# Nanobody variants against the RNase III domain of Staphylococcus epidermidis

The target is the RNase III domain of Staphylococcus epidermidis ribonuclease 3: FTDKMKSLGLHFKNIDLYQQAFSHSSFINDFNMNRLEHNERLEFLGDAVLELTVSRYLFDRHPHLPEGNLTKMRATIVCEPSLVIFANKIKLNELILLGKGEEKTGGRTRPSLISDAFEAFVGALYLDQG

The starting binder is a nanobody (VHH): QVQLQESGGGLVQPGGSLRLSCAASGFTLDHYRMSWVRQAPEKGLEWVSTISGYYGQTYYKDSVKGRFTVSRDNAKNTLYLQMNSLKPEDAAQYYCARVFFFKGRYENAEYDLRGQGTQVTVSS

Folding the sequences together gives this model.
Amino acid sequence: FTDKMKSLGLHFKNIDLYQQAFSHSSFINDFNMNRLEHNERLEFLGDAVLELTVSRYLFDRHPHLPEGNLTKMRATIVCEPSLVIFANKIKLNELILLGKGEEKTGGRTRPSLISDAFEAFVGALYLDQG
Amino acid sequence: QVQLQESGGGLVQPGGSLRLSCAASGFTLDHYRMSWVRQAPEKGLEWVSTISGYYGQTYYKDSVKGRFTVSRDNAKNTLYLQMNSLKPEDAAQYYCARVFFFKGRYENAEYDLRGQGTQVTVSS
């Protein structure tokens, strides 16, 4: 776990945030952990962080494009297929913690589950790195 | 130096209470899951309780649930274990331990730091 995080070039301070980011609700349920410890609150935060960050990047990079073009470009970047591609490039799916039933039904390769974990990871980075 | 230092052990009668302390230095306590583990003579290490980092959620071994309370004071960077209604089977060397990685069973958690321990003795 620590070695994988270092391979991403991260200077992590609060390792428990990343443990939480990778804790799918099925994992929490299987081990009777508190519901607040699943990744969904971090996903909520990470969704907003991604929207803002990508919007800022497009605004700065394309100062002469109308808002409609920027909106289309953002939608392409922050959609589920794109987030899955980004997550897979850094092999984030290998870090996700799943319950046994979710693992058996292919949750580790499910696009919605992977993209949610990526957003949760972004939420954790925001809280840990600023 | 990254260190954990336990204190507060002692001799107590059955049904009595003790409060253990664990002072952390060199790292921020709430950045990690922190556990209390114990070892009785000629026995392996046994998980007792864990507190999560960010939310401070608490988890207990079934045999201590309702009798023990794990807590922390982030301003003092100190972990606590309040032990009530102590039984002879609770007698052990108690350690606080920093969880490195958690895959769903605290009995199998990886610990990368442990203190020297503090002895709890329960006798009539």
């Amino acid at each position: 776990f620590t070695d994988k995080m270092k391979s991403l070039g991260l200077h992590f301070k609060n390792i428990d945030l990343y443990q939480q980011a990778f804790s799918h609700s099925s994992f929490i349920n299987d081990f009777n952990m508190n519901r607040l410890e699943h990744n969904e609150r971090l996903e909520f935060l990470g969704d907003a962080v991604l929207e803002l960050t990508v919007s800022r990047y497009l605004f700065d990079r394309h100062p002469h494009l109308p808002e409609g073009n920027l909106t289309k470009m953002r939608a392409t970047i922050v959609c589920e297929p794109s987030l899955v591609i980004f997550a897979n490039k850094i092999k984030l799916n290998e870090l996700i913690l799943l319950g046994k039933g979710e693992e058996k039904t292919g949750g580790r390769t499910r696009p919605s589950l992977i993209s949610d974990a990526f957003e949760a990871f972004v939420g954790a980075l925001y809280l840990d790195q600023g | 130096q990254v260190q954990l230092q336990e204190s507060g052990g002692g001799l107590v009668q059955p049904g009595g209470s003790l409060r253990l302390s664990c002072a952390a230095s060199g790292f921020t306590l709430d950045h990690y899951r922190m556990s209390w583990v114990r070892q009785a003579p000629e026995k392996g290490l046994e998980w007792v309780s864990t507190i999560s980092g960010y939310y401070g959620q608490t988890y207990y071994k079934d045999s201590v649930k309702g009798r023990f309370t794990v807590s922390r004071d982030n301003a003092k960077n100190t972990l606590y274990l309040q032990m009530n209604s102590l039984k002879p089977e609770d007698a052990a060397q108690y350690y606080c331990a920093r969880v490195f990685f958690f895959k769903g069973r605290y009995e199998n958690a990886e610990y990368d730091l442990r203190g020297q321990g503090t002895q709890v003795t329960v006798s009539s």

Numbering runs sequentially along each chain and follows no antibody scheme. All structures and outcomes here are computed, and none has been confirmed by experiment.

The nanobody meets the site with its three binding loops. CDR1 lies along target residues K13 to D16, which offer backbone hydrogen bonds, the nonpolar I15 and an acidic side chain. CDR2 spans from target D16 to a mixed polar and nonpolar patch of M33, N34, L36, E37 and R41. CDR3 covers a more hydrophobic surface that includes target F1, F27 and M33.

## Variant 1: H31V

Binder H31 in CDR1 rests against target K13 and N14, hydrogen bonds to the K13 backbone, and pairs its own backbone with those of target I15 and D16. Replacing it with valine is predicted to be harmful, so the starting design stays. The variant cannot be placed reliably on the target, which leaves the cause uncertain, although valine has no side-chain group for hydrogen bonding.

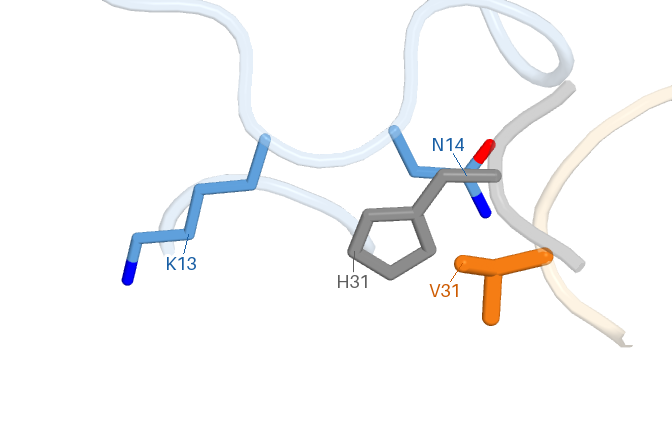
H31V beside target K13 and N14, with the old side chain in gray, the new one in orange and target residues in blue. In every panel, a dashed line is a polar contact in that particular model; the description keeps to bonds found in a majority of the models.

## Variant 2: Y54N

Binder Y54 in CDR2 hydrogen bonds to target D16 through its backbone alone. Asparagine here is predicted to improve binding, and this becomes the best design so far. N54 keeps the backbone bond, packs against D16 and adds a side-chain hydrogen bond to it. A short amide probably suits this acidic neighbor better than a long ring does.

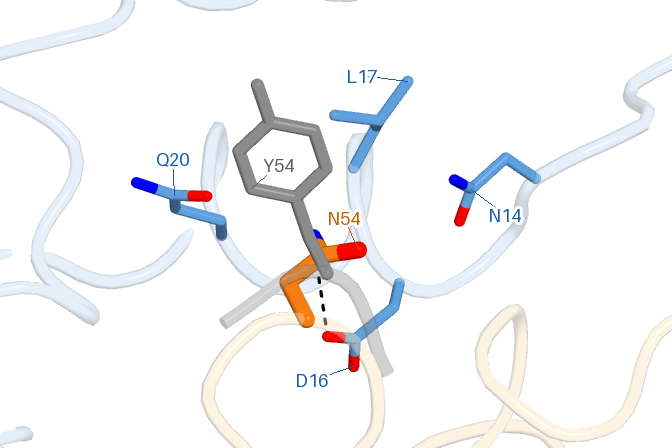
Y54N with target N14, D16, L17 and Q20.

## Variant 3: Q57F

Phenylalanine replaces binder Q57, a CDR2 residue that touches and hydrogen bonds to target N34. The mutation is expected to help and is carried forward with Y54N. F57 gives up the hydrogen bond but lies across target N34, L36 and E37. The broader packing seems to outweigh both that loss and the loss of a salt bridge between binder R33 and target D16.

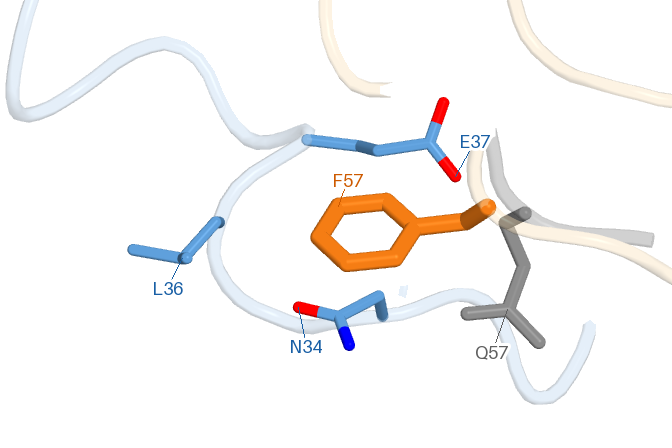
Q57F with target N34, L36 and E37.

## Variant 4: G104L

Binder G104 in CDR3 only grazes target F27 and F31. With leucine in its place, the variant is expected to be a weaker binder than Y54N/Q57F and is set aside. L104 does pack against F31, so the contacts do not explain the result. One possibility is that the loop needs glycine's backbone freedom.

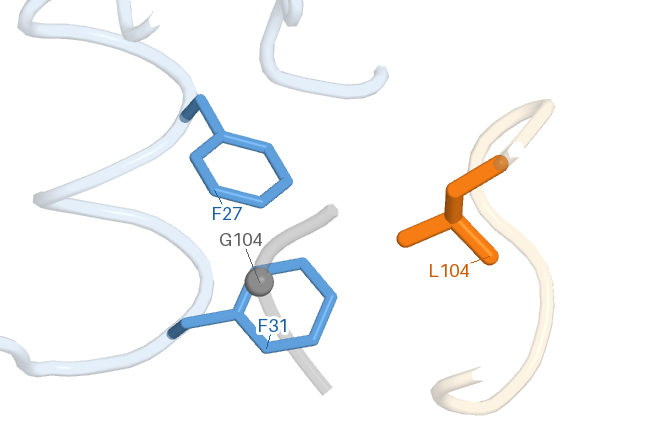
G104L near target F27 and F31, with the old binder laid onto the new pose.

## Variant 5: Y32N

The ring of binder Y32 in CDR1 sits against target I15. Changing it to asparagine is predicted to impair binding, and Y32 stays. N32 makes no stable contact, while its neighbor H31 loses its packing on target N14 and its bonds to the backbones of K13 and D16. The ring may both cover I15 and steady this part of CDR1.

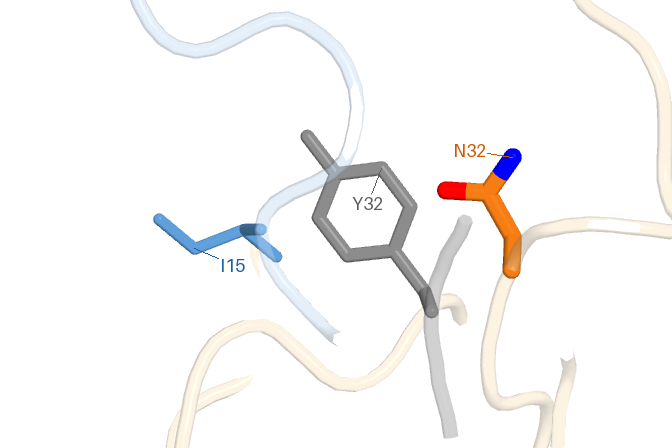
Y32N with target I15.

## Variant 6: N54Y

In the best design so far, binder N54 hydrogen bonds to target N14 and D16 and packs against D16. Returning it to tyrosine, now with F57 present, is expected to hurt, so N54 is retained. Y54 makes only glancing contact with D16. This agrees with variant 2 and suggests that the amide's hydrogen bonds matter with either residue at position 57.

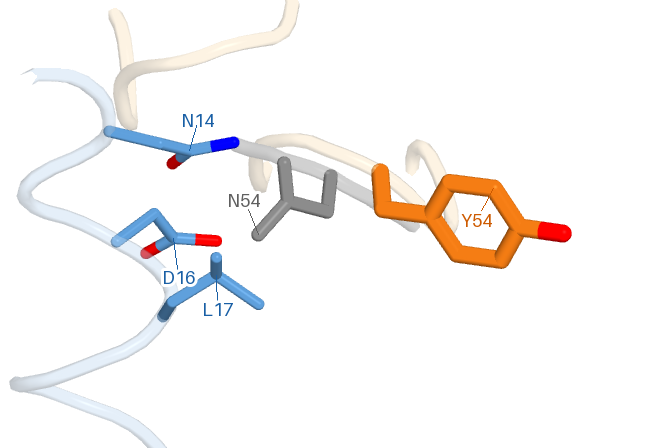
N54Y with target N14, D16 and L17.

## Variant 7: F101M

Binder F101 in CDR3, which contacts target F1, Q19 and L97, becomes methionine. The variant is expected to be a stronger binder, making Y54N/Q57F/F101M the best design so far. M101 keeps target F1 and Q19 and exchanges L97 for M5. Its flexible, unbranched side chain probably follows this surface more closely than a rigid ring can.

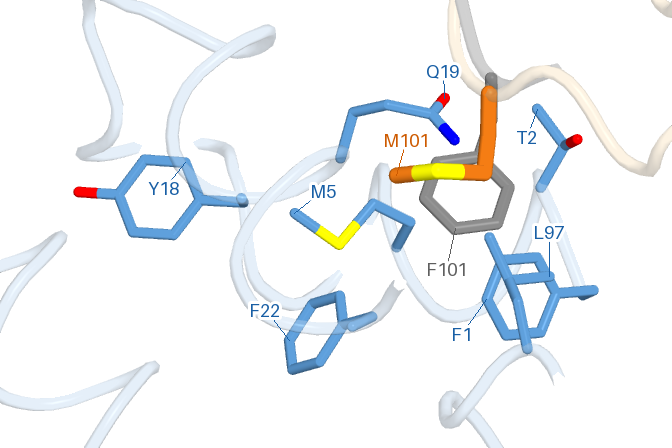
F101M among target residues including F1, M5, Q19 and L97.

## Variant 8: H31N

Asparagine replaces binder H31, which still lies along target K13 to D16. The mutation is predicted to be harmful and is dropped. N31 touches and hydrogen bonds to target N14 and keeps the backbone pairing with D16, but it loses K13 and the pairing with I15. Taken with H31V, this suggests that histidine supplies a useful combination of reach and polarity.

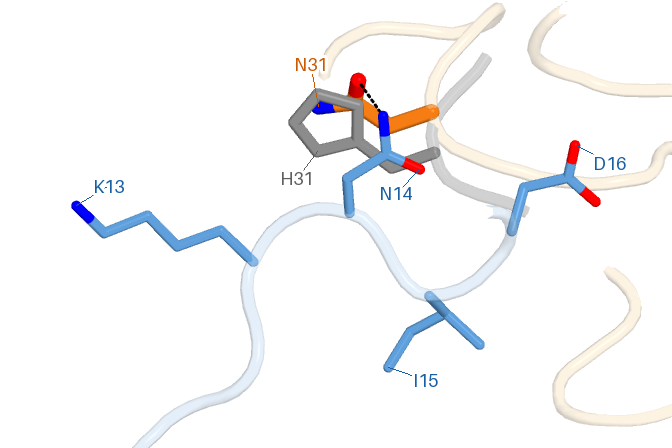
H31N with target K13, N14, I15 and D16.

## Variant 9: F102T

Binder F102 in CDR3 presses its ring against target F27 and M33, while its backbone bonds to target Q19. Threonine here is predicted to impair binding severely, so F102 remains. The backbone bond survives, but both packing contacts disappear. Threonine is probably too small and polar to cover this hydrophobic patch, and new polar contacts to target D16 elsewhere do not compensate.

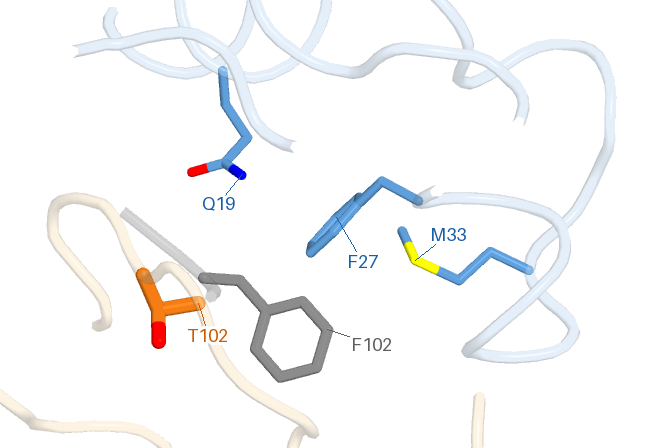
F102T with target Q19, F27 and M33.

## Variant 10: M101H

Binder M101, nestled against target F1, M5 and Q19, is changed to histidine. This is expected to hurt, and methionine is kept. Of those partners, H101 retains only F1. A rigid, polar ring seems a poorer match for this largely nonpolar surface.

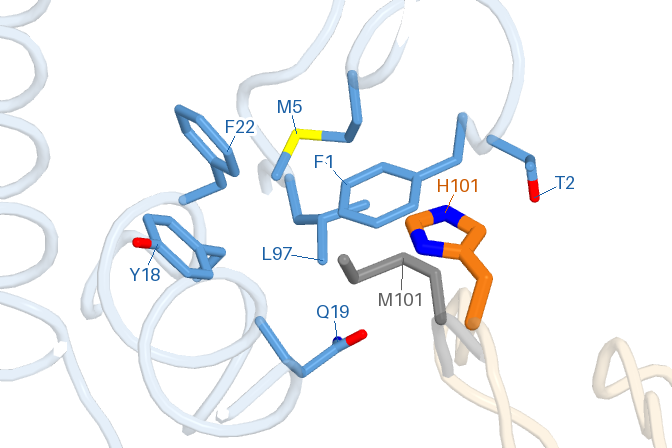
M101H among target residues including F1, M5 and Q19.

## Variant 11: Y32F

This mutation removes the hydroxyl from binder Y32, whose ring contacts target I15. It is predicted to be harmless but brings no clear gain, so the best design so far keeps tyrosine. F32 still packs against I15, which implies that the ring does the work and the hydroxyl is dispensable.

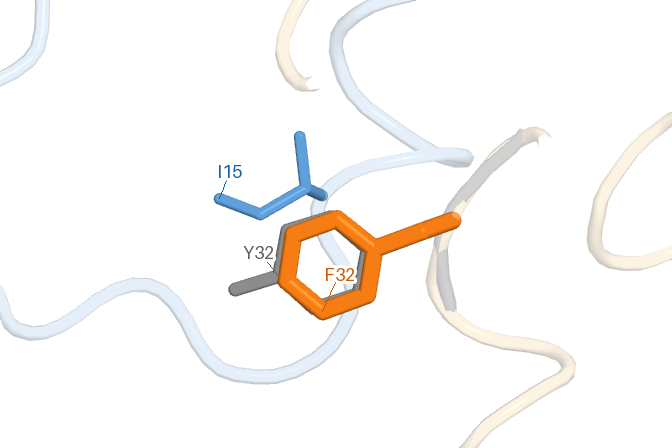
Y32F with target I15.

## Variant 12: Y32R

Arginine now takes the place of binder Y32 and its ring against target I15. The variant is expected to be a much weaker binder and is set aside. R32 leaves I15 and merely brushes target K13, while binder H31 loses its packing on target N14 and its bonds to the K13 and I15 backbones. As with Y32N, removing the aromatic ring appears to unsettle the neighboring position too.

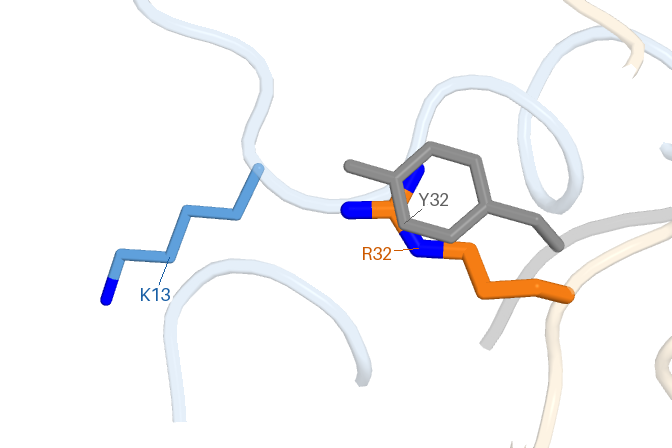
Y32R near target K13, with the old binder laid onto the new pose.

## Variant 13: R33N

Binder R33 in CDR1 forms a salt bridge with target E37. Mutation to asparagine is predicted to be harmful, so R33 stays. N33 hydrogen bonds to target D16 instead, and binder S52 gains a bond to E37. These neutral bonds probably cannot replace a long, positive side chain between two acidic target residues.

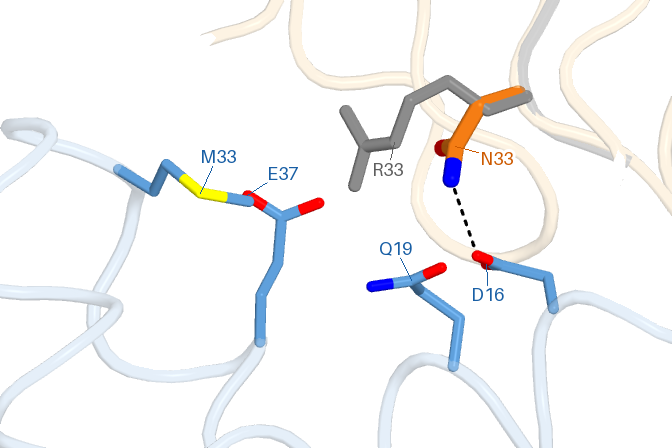
R33N with target D16, Q19, M33 and E37.

## Variant 14: M101L

Leucine replaces binder M101, which contacts target F1, M5 and Q19. The change is predicted to impair binding and is not kept. L101 is left with only a faint contact to Q19. Leucine is hydrophobic and close to methionine in size, so the likely difference is its shorter, branched shape.

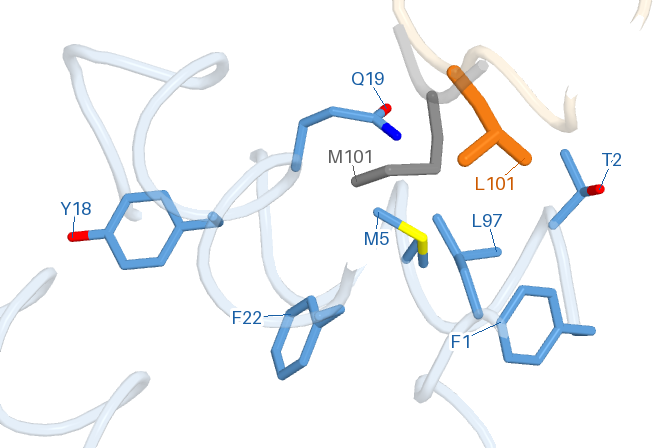
M101L among target residues including F1, M5 and Q19.

## Variant 15: R105G

Binder R105 in CDR3 only skims target F31 in the best design so far. Replacing it with glycine is predicted to be harmless, with no clear benefit, and R105 stays. G105 lightly touches target F27 and F31. Elsewhere, binder R33 and G53 gain bonds to target D16, while binder F100 and M101 lose some packing. The arginine probably contributes little, and the other shifts may cancel.

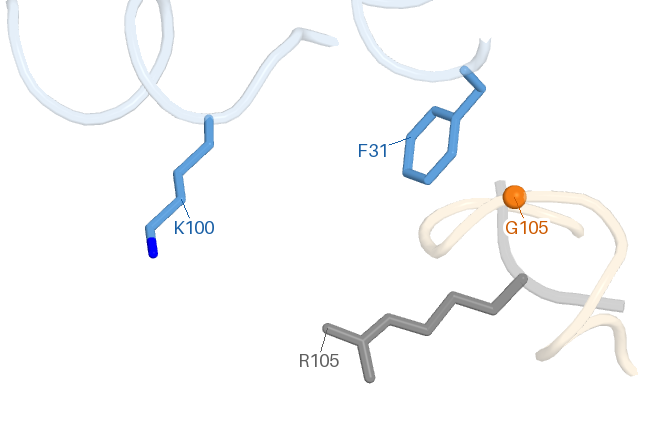
R105G with target F31 and K100.

## The resulting design

The best design overall carries Y54N/Q57F/F101M: QVQLQESGGGLVQPGGSLRLSCAASGFTLDHYRMSWVRQAPEKGLEWVSTISGNYGFTYYKDSVKGRFTVSRDNAKNTLYLQMNSLKPEDAAQYYCARVFMFKGRYENAEYDLRGQGTQVTVSS

It is expected to be a much stronger binder than the starting design, although its interface is modelled with only moderate confidence.

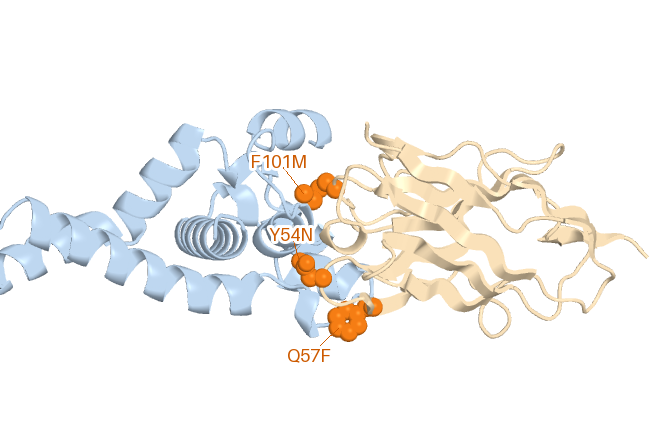
The whole complex, with the target in pale blue, the binder in pale orange and the Y54N/Q57F/F101M side chains as orange spheres.

## What this target wants from a binder

In CDR1, the predictions favor histidine at 31 along target K13 to D16, an aromatic ring at 32 (tyrosine or phenylalanine) on target I15, and arginine at 33 opposite target E37.

In CDR2, they favor a short amide at 54 that bonds to target N14 and D16, and phenylalanine at 57 across target N34, L36 and E37. Binder Y55 and Y59 add modelled packing and hydrogen bonds nearby, though no variant tests them.

In CDR3, they favor flexible methionine at 101 against target F1, M5 and Q19, and phenylalanine at 102 on target F27 and M33. Binder F100, also untested, covers target T2, M5, K6 and I15, while position 105 tolerates losing its side chain.

The predictions argue most strongly against arginine at binder position 32 and threonine at 102, each of which removes a ring from a hydrophobic contact. They also disfavor valine at 31, asparagine at 31, 32 or 33, tyrosine at 54, leucine at 104, and the rings or branched chain tried in place of methionine at 101.